A binder to this site on the putative endoribonuclease L-PSP from Deinococcus had to cover a largely helical surface on which alanines and larger nonpolar side chains lay among polar and charged ones. The chemical problem was to bury the nonpolar parts without leaving nearby polar groups deprived of both water and partners. Every judgment of binding below rested on computed structures and computed assessments of their interfaces, and none on experiment.

Target sequence: MNSDSRTSGAQPPAGPAASARRPFSLTRKAAGLLFISGQVGLDPQTQQLVPGGFASEFAQMMTNLTGILEAHQLSLADLVSVNVYLTTPDDYTRLNELYLAAFADPLPTRTTVIVQALPLGASVEIQGTAALGGAETA

Starting nanobody sequence: QVQLQESGGGLVQAGGSLRLSCAASGTKSPIFYYGWYRQAPGKERELVAGIFSNGGTLYADSVKSRFTISRDNAKNTVYLQMNSLKPEDTAVYYCAATPPDEGPSIYWGQGTQVTVSS

Predicted starting complex, target first:
């Protein structure tokens, strides 16, 4: 392994062959809920964290979460609960600003925890649970 | 796939204004997030401003109150109004977009040069 190149490489994205198995499901459905594995600000094409700092990681993280929800025909409005993980309390006020900028009512319940480290050296991670079968009014 | 085209860069004297535009094409879904980033020579690329699909905005502290980000969803276009420009704002400005439906990757424009002379 030559380098930790999360943000440094100028490599063109390659569509990776799906060769390694994750030791977990991206999503699971049960009891009318969609459980979603934690998301970080990872660019899926490069498998690296996006450049630009905490706010940029947050934006990509939310984009990744939104993409998973849309694959199930859901949106952020269908989230009922989230857990947010930070690596420093210094980011808490910034988190709240970004969070309110990204979400609209109704807001999910939220727990925020400061942890020692996150995968890939991420600065923020979100785990969401959504309600399935959002009713459409005719 | 998503393609981004920036415009509006140039040379301006300190205290002046510029308006950057970035048009997105090749997407089937609305863009969830647009960002303006900048990179000066020898520096890392940094976030300047961002805007989510619900209209929520964020700004770097160094540009807060001087720059305004906005979006026109009908034109798939994001704007950065830059007022009270300073020599420190000199950089290549990049548009970024993160559409969820095309594999939620970040897509980058080619960049537009902004040069603020004293």
């Amino acid at each position: 392994m030559n380098s930790d190149s999360r943000t440094s490489g100028a490599q063109p994205p390659a569509g990776p062959a799906a060769s390694a198995r994750r030791p977990f499901s991206l999503t699971r459905k049960a009891a009318g809920l969609l459980f979603i594995s934690g998301q970080v600000g990872l660019d899926p094409q490069t498998q690296q964290l996006v450049p630009g700092g905490f706010a940029s990681e947050f934006a990509q993280m939310m984009t990744n979460l939104t993409g998973i929800l849309e694959a199930h025909q859901l949106s952020l409005a269908d989230l009922v609960s989230v857990n947010v993980y930070l690596t420093t309390p210094d980011d808490y006020t910034r988190l709240n600003e970004l969070y309110l900028a990204a979400f609209a009512d109704p807001l999910p319940t939220r727990t925020t925890v400061i942890v020692q480290a996150l995968p890939l050296g991420a600065s923020v991670e979100i785990q969401g649970t959504a309600a399935l079968g959002g009713a459409e009014t005719a | 796939q998503v393609q981004l085209q920036e415009s509006g860069g140039g040379l301006v004297q300190a205290g002046g204004s510029l308006r950057l535009s970035c048009a997105a094409s090749g997407t089937k879904s609305p863009i969830f997030y647009y960002g303006w980033y900048r990179q000066a020579p020898g520096k890392e690329r940094e976030l300047v401003a961002g805007i989510f699909s619900n209209g929520g905005t964020l700004y770097a502290d160094s540009v807060k109150s001087r720059f305004t980000i906005s979006r026109d969803n009908a034109k798939n276009t994001v704007y950065l109004q830059m007022n009270s420009l300073k020599p420190e704002d000199t950089a290549v400005y990049y548009c970024a977009a993160t559409p969820p439906d095309e594999g939620p990757s970040i897509y980058w424009g080619q960049g537009t040069q902004v040069t603020v002379s004293s």

Residues were numbered sequentially along each chain, without an antibody numbering scheme, and all replacements were made in the binder. In the starting model, the initial running best, all three complementarity-determining regions (CDRs) met the target, as did framework residues including Tyr37, Leu47 and Trp108.

With tyrosine in place of Phe52 and serine in place of Tyr59, both in CDR2, the target was predicted to find the binder a far looser partner. Phe52 had rested against target Phe58, Ala59, Ala101 and Ala102, while the Tyr59 backbone had hydrogen-bonded to target Arg94. The variant could not be placed reliably. A hydroxyl may have suited that nonpolar patch poorly, but the two effects were not separable.

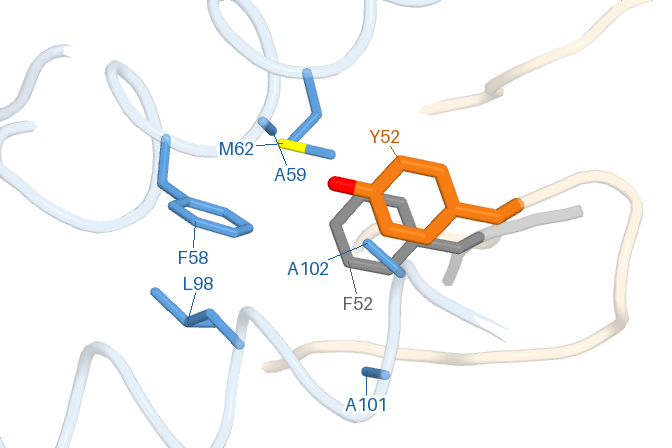
Tyrosine (new, orange) in place of binder Phe52 (old, gray), with target residues in blue, including Phe58, Ala59, Ala101 and Ala102. The close-ups each come from a single predicted structure, whose polar contacts are dashed; some don't hold up in repeat predictions, and the text doesn't count them.

For phenylalanine in place of Thr98 and glycine in place of Pro100, both in CDR3, the computed verdict was detrimental. Thr98 had touched and hydrogen-bonded to target Thr63, and Pro100 had lain against target Thr66 and Glu70. No dependable binding geometry emerged. Glycine may have made the loop too flexible, although this variant did not isolate it.

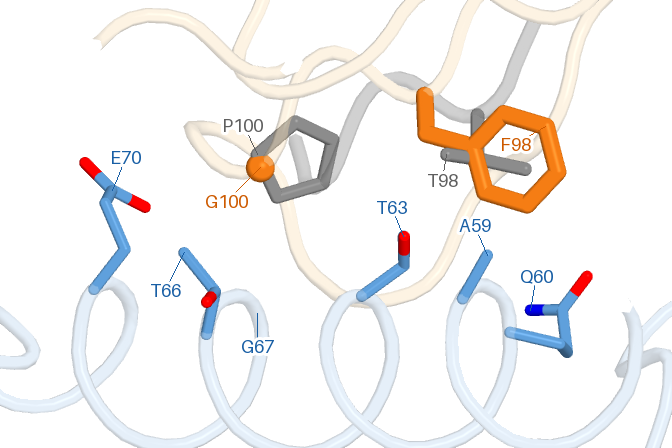
Phenylalanine in place of binder Thr98 and glycine in place of Pro100, with target Thr63, Thr66 and Glu70.

Aspartate in place of Gly56 (CDR2) was combined with isoleucine in place of Pro104 (CDR3), and predicted affinity worsened greatly. Gly56 had only grazed target Ala101, whereas Pro104 had contacted target Pro44 and Thr63 and made a backbone hydrogen bond to target Gln60. The new contacts were uncertain. Glycine and proline both have unusual backbone preferences, so either loop could have changed shape.

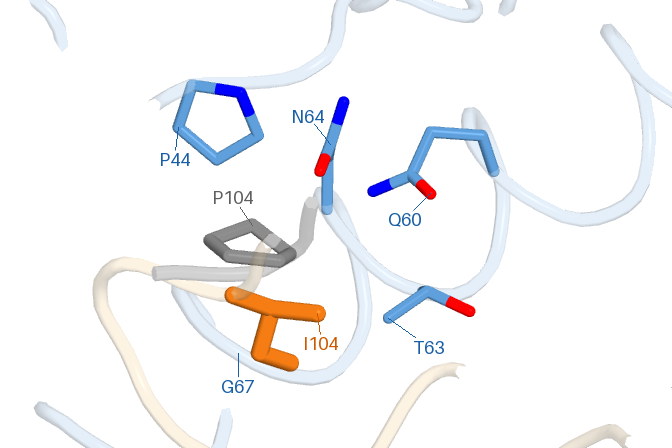
Isoleucine in place of binder Pro104, with target Pro44, Gln60 and Thr63.

What histidine in place of both Tyr33 (CDR1) and Phe52 (CDR2) produced was much weaker predicted binding. Both original rings had touched target Ala59, with Phe52 also covering the adjoining nonpolar patch. The model settled on no trustworthy arrangement, plausibly because smaller, more polar imidazoles matched this surface badly.

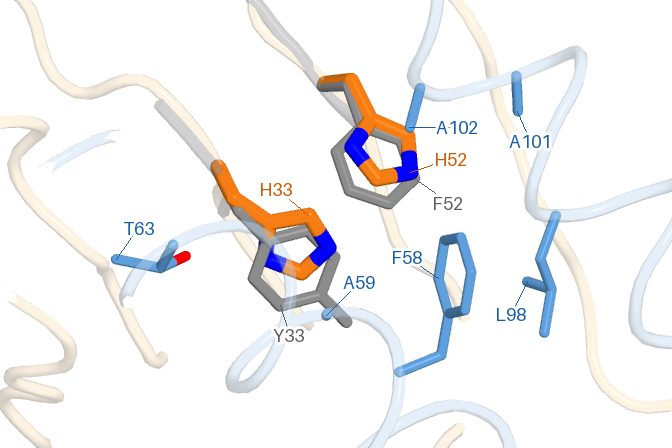
Histidine in place of binder Tyr33 and Phe52, overlaid on the earlier design's pose, with target Phe58, Ala59, Ala101 and Ala102.

Given isoleucine in place of Gly56 and lysine in place of Thr57, both in CDR2, the binder was expected to be a much looser partner. Each original residue had merely brushed target Ala101, and the variant's position was unresolved, so the contacts did not explain the loss. The turn may have needed glycine's conformational freedom. The starting design remained the running best.

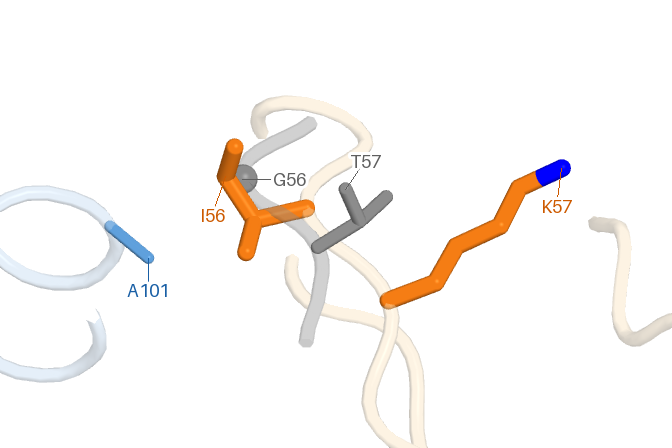
Isoleucine in place of binder Gly56 and lysine in place of Thr57, with target Ala101.

The variant with phenylalanine in place of both Tyr33 (CDR1) and Thr98 (CDR3) received a strongly beneficial computed verdict. Phe33 kept the contact with target Ala59. Phe98 gave up the hydrogen bond to target Thr63 but spread across target Ala59, Gln60 and Thr63. Elsewhere, binder Lys64 gained a salt bridge to target Glu97, and binder Phe52 lost touch with target Ala59. Broader nonpolar coverage of the helix probably helped, though neither replacement could be credited alone, and Phe98 had earlier fared worse alongside Gly100. Both phenylalanines entered the running best.

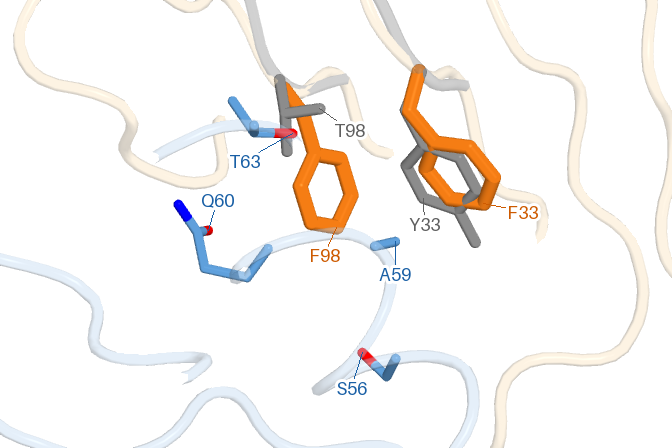
Phenylalanine in place of binder Tyr33 and Thr98, with target Ser56, Ala59, Gln60 and Thr63.

Leucine in place of Phe32 (CDR1) was paired with asparagine in place of Leu58 (CDR2), and modelled affinity fell sharply. Phe32 had spanned target Met62, Thr63, Thr66 and Leu76, and Leu58 had met target Leu98. No credible complex was obtained. Shrinking one hydrophobic side chain and making the other polar could each have reduced favorable burial.

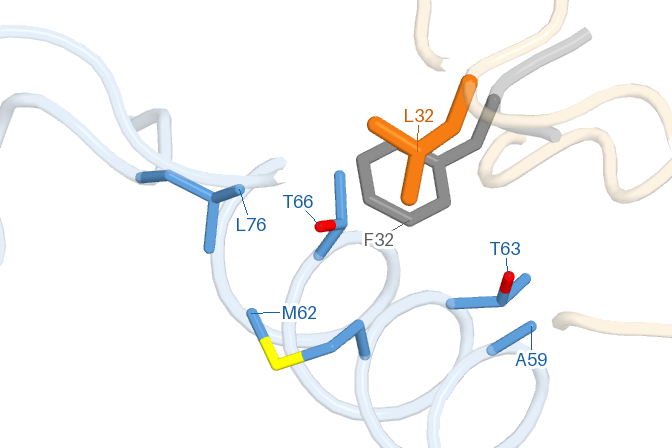
Leucine in place of binder Phe32, with target Met62, Thr63, Thr66 and Leu76.

Tyrosine in place of Phe52 (CDR2), with leucine in place of Ile106 (CDR3), produced weaker predicted binding. Leu106 touched target Val50 just as isoleucine had. Tyr52 retained target Ala101 and Ala102 but lost target Phe58, suggesting that the hydroxyl kept the ring from seating fully, although a cost from Leu106 was not excluded.

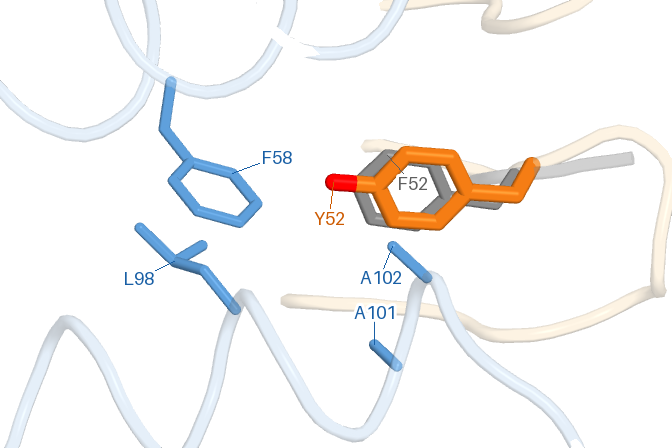
Tyrosine in place of binder Phe52, with target Phe58, Leu98, Ala101 and Ala102.

With leucine in place of both Phe32 and Phe33 in CDR1, the target was predicted to hold the binder far more loosely. Phe32 had covered the patch around target Met62 and Leu76, and Phe33 had sat on target Ala59. The leucines could not be located with confidence. Since they preserved hydrophobicity, ring size or flatness seemed to matter at one or both positions.

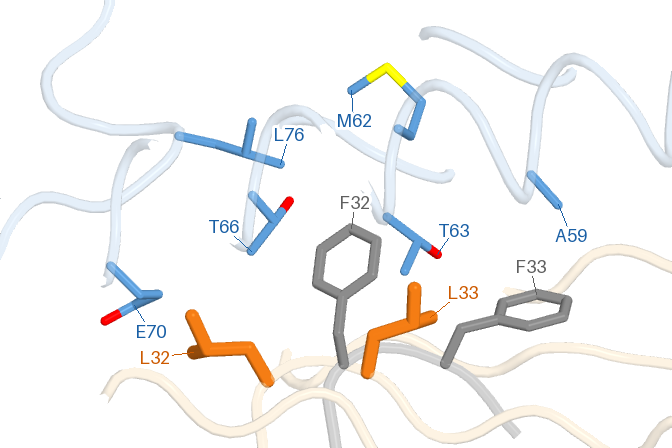
Leucine in place of binder Phe32 and Phe33, with target Ala59, Met62, Thr63 and Leu76.

For methionine in place of Asn54 and isoleucine in place of Gly56, both in CDR2, the computed verdict was strongly detrimental. Asn54 had hydrogen-bonded to the backbone of target Ala101 and Ala102, with Gly56 at the fringe of the interface. The variant gave no reliable geometry. Methionine lacks asparagine's hydrogen-bond donor, but Ile56 had already appeared in a much poorer variant and might have accounted for the loss.

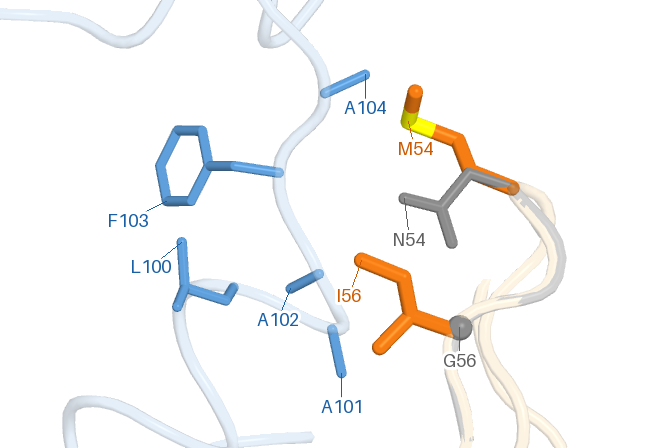
Methionine in place of binder Asn54 and isoleucine in place of Gly56, overlaid on the earlier design's pose, with target Ala101, Ala102 and Phe103.

Tryptophan in place of Asn54 (CDR2) was combined with threonine in place of Ser105 (CDR3), and predicted affinity worsened markedly. Asn54 had bonded to the target backbone, and Ser105 had hydrogen-bonded to target Asp43 and Gln45. What became of these contacts was unresolved. An indole may have been too bulky for the end of the target helix.

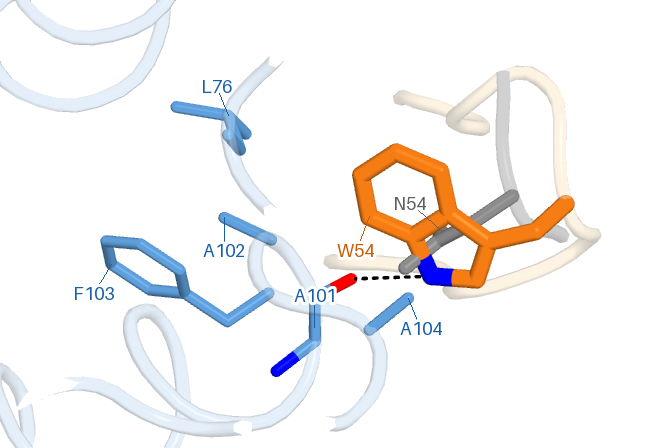
Tryptophan in place of binder Asn54, with target Leu76, Ala101, Ala102 and Phe103.

What arginine in place of Ser53 and threonine in place of Asn54, both in CDR2, produced was tighter predicted binding. Ser53 had lacked a consistent partner, whereas Arg53 formed a salt bridge with target Glu70. Thr54 kept the hydrogen bond to the backbone of target Ala101 but not that to Ala102. The new charge pair was the likelier, though unproven, source of the gain. Both replacements were carried into the running best.

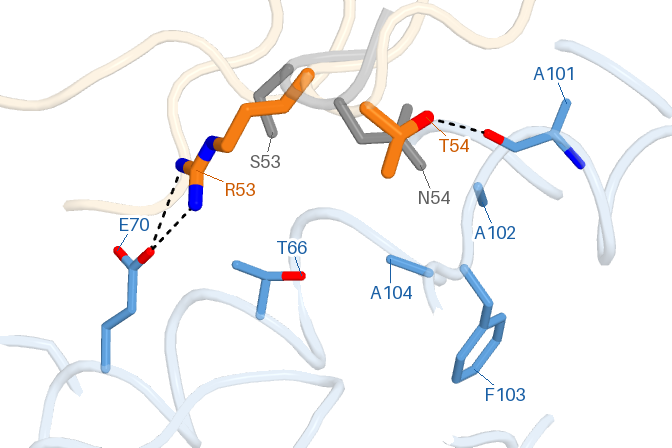
Arginine in place of binder Ser53 and threonine in place of Asn54, with target Glu70, Ala101 and Ala102.

Given leucine in place of Pro99 and alanine in place of Pro100, both in CDR3, the binder was expected to be a tighter partner. Local contacts did not explain this: position 99 still skimmed target Thr63, and position 100 still lay against target Thr66. However, binder Leu47 gained a backbone-to-backbone hydrogen bond with target Gly52, and binder Phe52 regained target Ala59. Removing the prolines may have let the whole binder settle better. This variant became the running best.

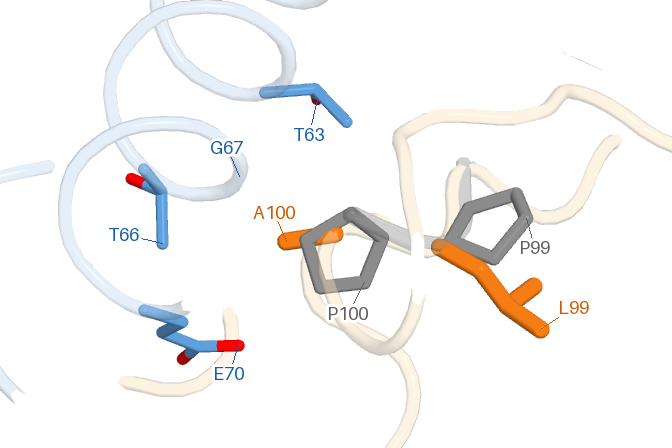
Leucine in place of binder Pro99 and alanine in place of Pro100, with target Thr63, Thr66, Gly67 and Glu70.

The variant with glutamate in place of Phe52 (CDR2) and tryptophan in place of Phe98 (CDR3) received a strongly detrimental computed verdict. Both phenylalanines had covered target Ala59 and its surroundings, and no convincing complex was modelled without them. Burying a carboxylate near target Phe58 would probably have been costly, and tryptophan may have crowded the helix.

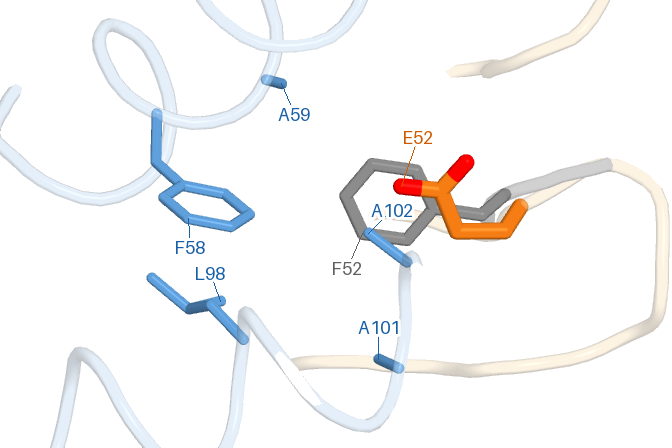
Glutamate in place of binder Phe52, overlaid on the earlier design's pose, with target Phe58, Ala59, Ala101 and Ala102.

Tyrosine in place of Gly56 (CDR2) was paired with phenylalanine in place of Ser105 (CDR3), and modelled affinity dropped steeply. Tyr56 made fuller contact with target Ala101, while Phe105 only grazed target Pro44, where serine had grazed Gln45 as well. Binder Arg45 gained contact with target Pro51, but binder Phe32 lost target Leu76, and binder Asp101 approached the similarly charged target Glu70. The disturbances apparently outweighed the added contacts.

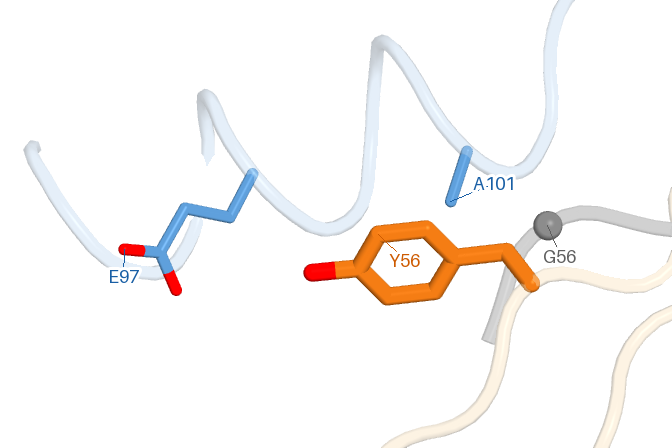
Tyrosine in place of binder Gly56, with target Glu97 and Ala101.

Tyrosine in place of Pro104 and tryptophan in place of Ile106, both in CDR3, produced far weaker predicted binding. Position 104 moved from target Thr63 and Asn64 to Gly67, and position 106 traded a backbone hydrogen bond to target Gln45 for contact with target Gln60 and Thr63. The binder shifted, and its Tyr37 lost target Gly52 and Ser56, including the hydrogen bond to the serine. The large rings seemed to have levered the framework away.

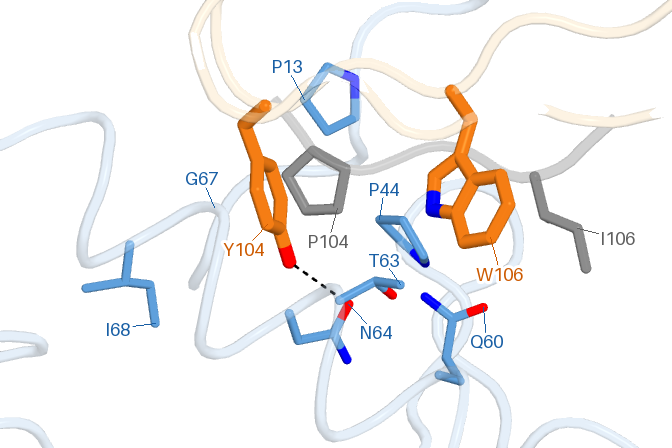
Tyrosine in place of binder Pro104 and tryptophan in place of Ile106, with target Gln60, Thr63, Asn64 and Gly67.

With valine in place of Thr54 and glutamate in place of Tyr59, both in CDR2, the target was predicted to find the binder an essentially unchanged partner. Val54 exchanged the hydrogen bond to target Ala101 for nonpolar contact with target Ala102, perhaps an even trade. Glu59 preserved the hydrogen bond to target Arg94, which came from the binder's backbone. Neither replacement was retained.

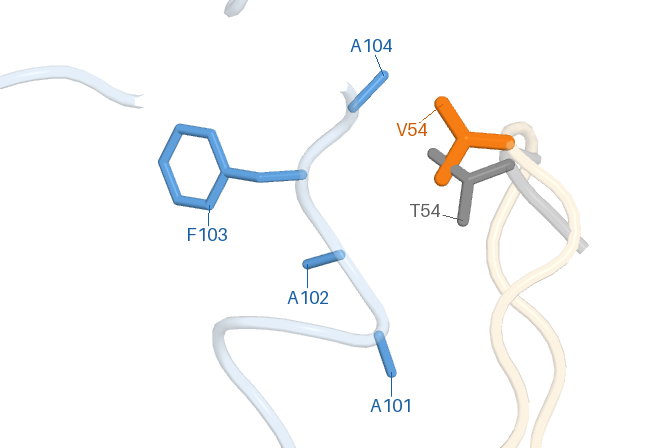
Valine in place of binder Thr54, with target Ala101, Ala102, Phe103 and Ala104.

The best design overall carried Phe33, Arg53, Thr54, Phe98, Leu99 and Ala100. Its interface was modelled with confidence, and its predicted binding was far better than that of the starting nanobody.

Final sequence: QVQLQESGGGLVQAGGSLRLSCAASGTKSPIFFYGWYRQAPGKERELVAGIFRTGGTLYADSVKSRFTISRDNAKNTVYLQMNSLKPEDTAVYYCAAFLADEGPSIYWGQGTQVTVSS

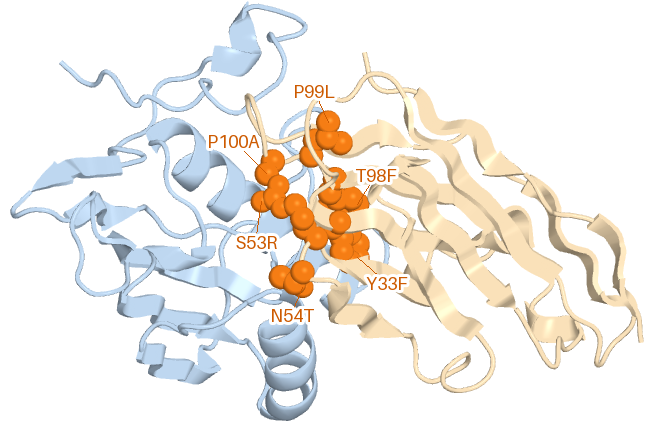
The whole final complex, with the target pale blue, the binder pale orange and side chains that differ from the start as orange spheres.

The predictions favored a binder that covered the target helices with phenylalanine rings: Phe32 at target Met62 and Leu76, Phe33 and Phe98 around target Ala59, and Phe52 at target Phe58, Ala101 and Ala102. Around this core, they favored Arg53 opposite target Glu70, a compact threonine or valine at binder position 54, and leucine and alanine over the prolines at 99 and 100. Binder Tyr37, Leu47, Leu58 and Trp108 supplied further, mostly nonpolar contact, with Tyr37 also hydrogen-bonding to target Ser56.

The predictions disfavored variants with polar or charged groups at binder position 52, leucine at 32, any tested replacement of Gly56, glycine at 100, or large aromatics at 54 and at 104 through 106. Because every variant contained paired replacements, these preferences for individual positions remained inferences.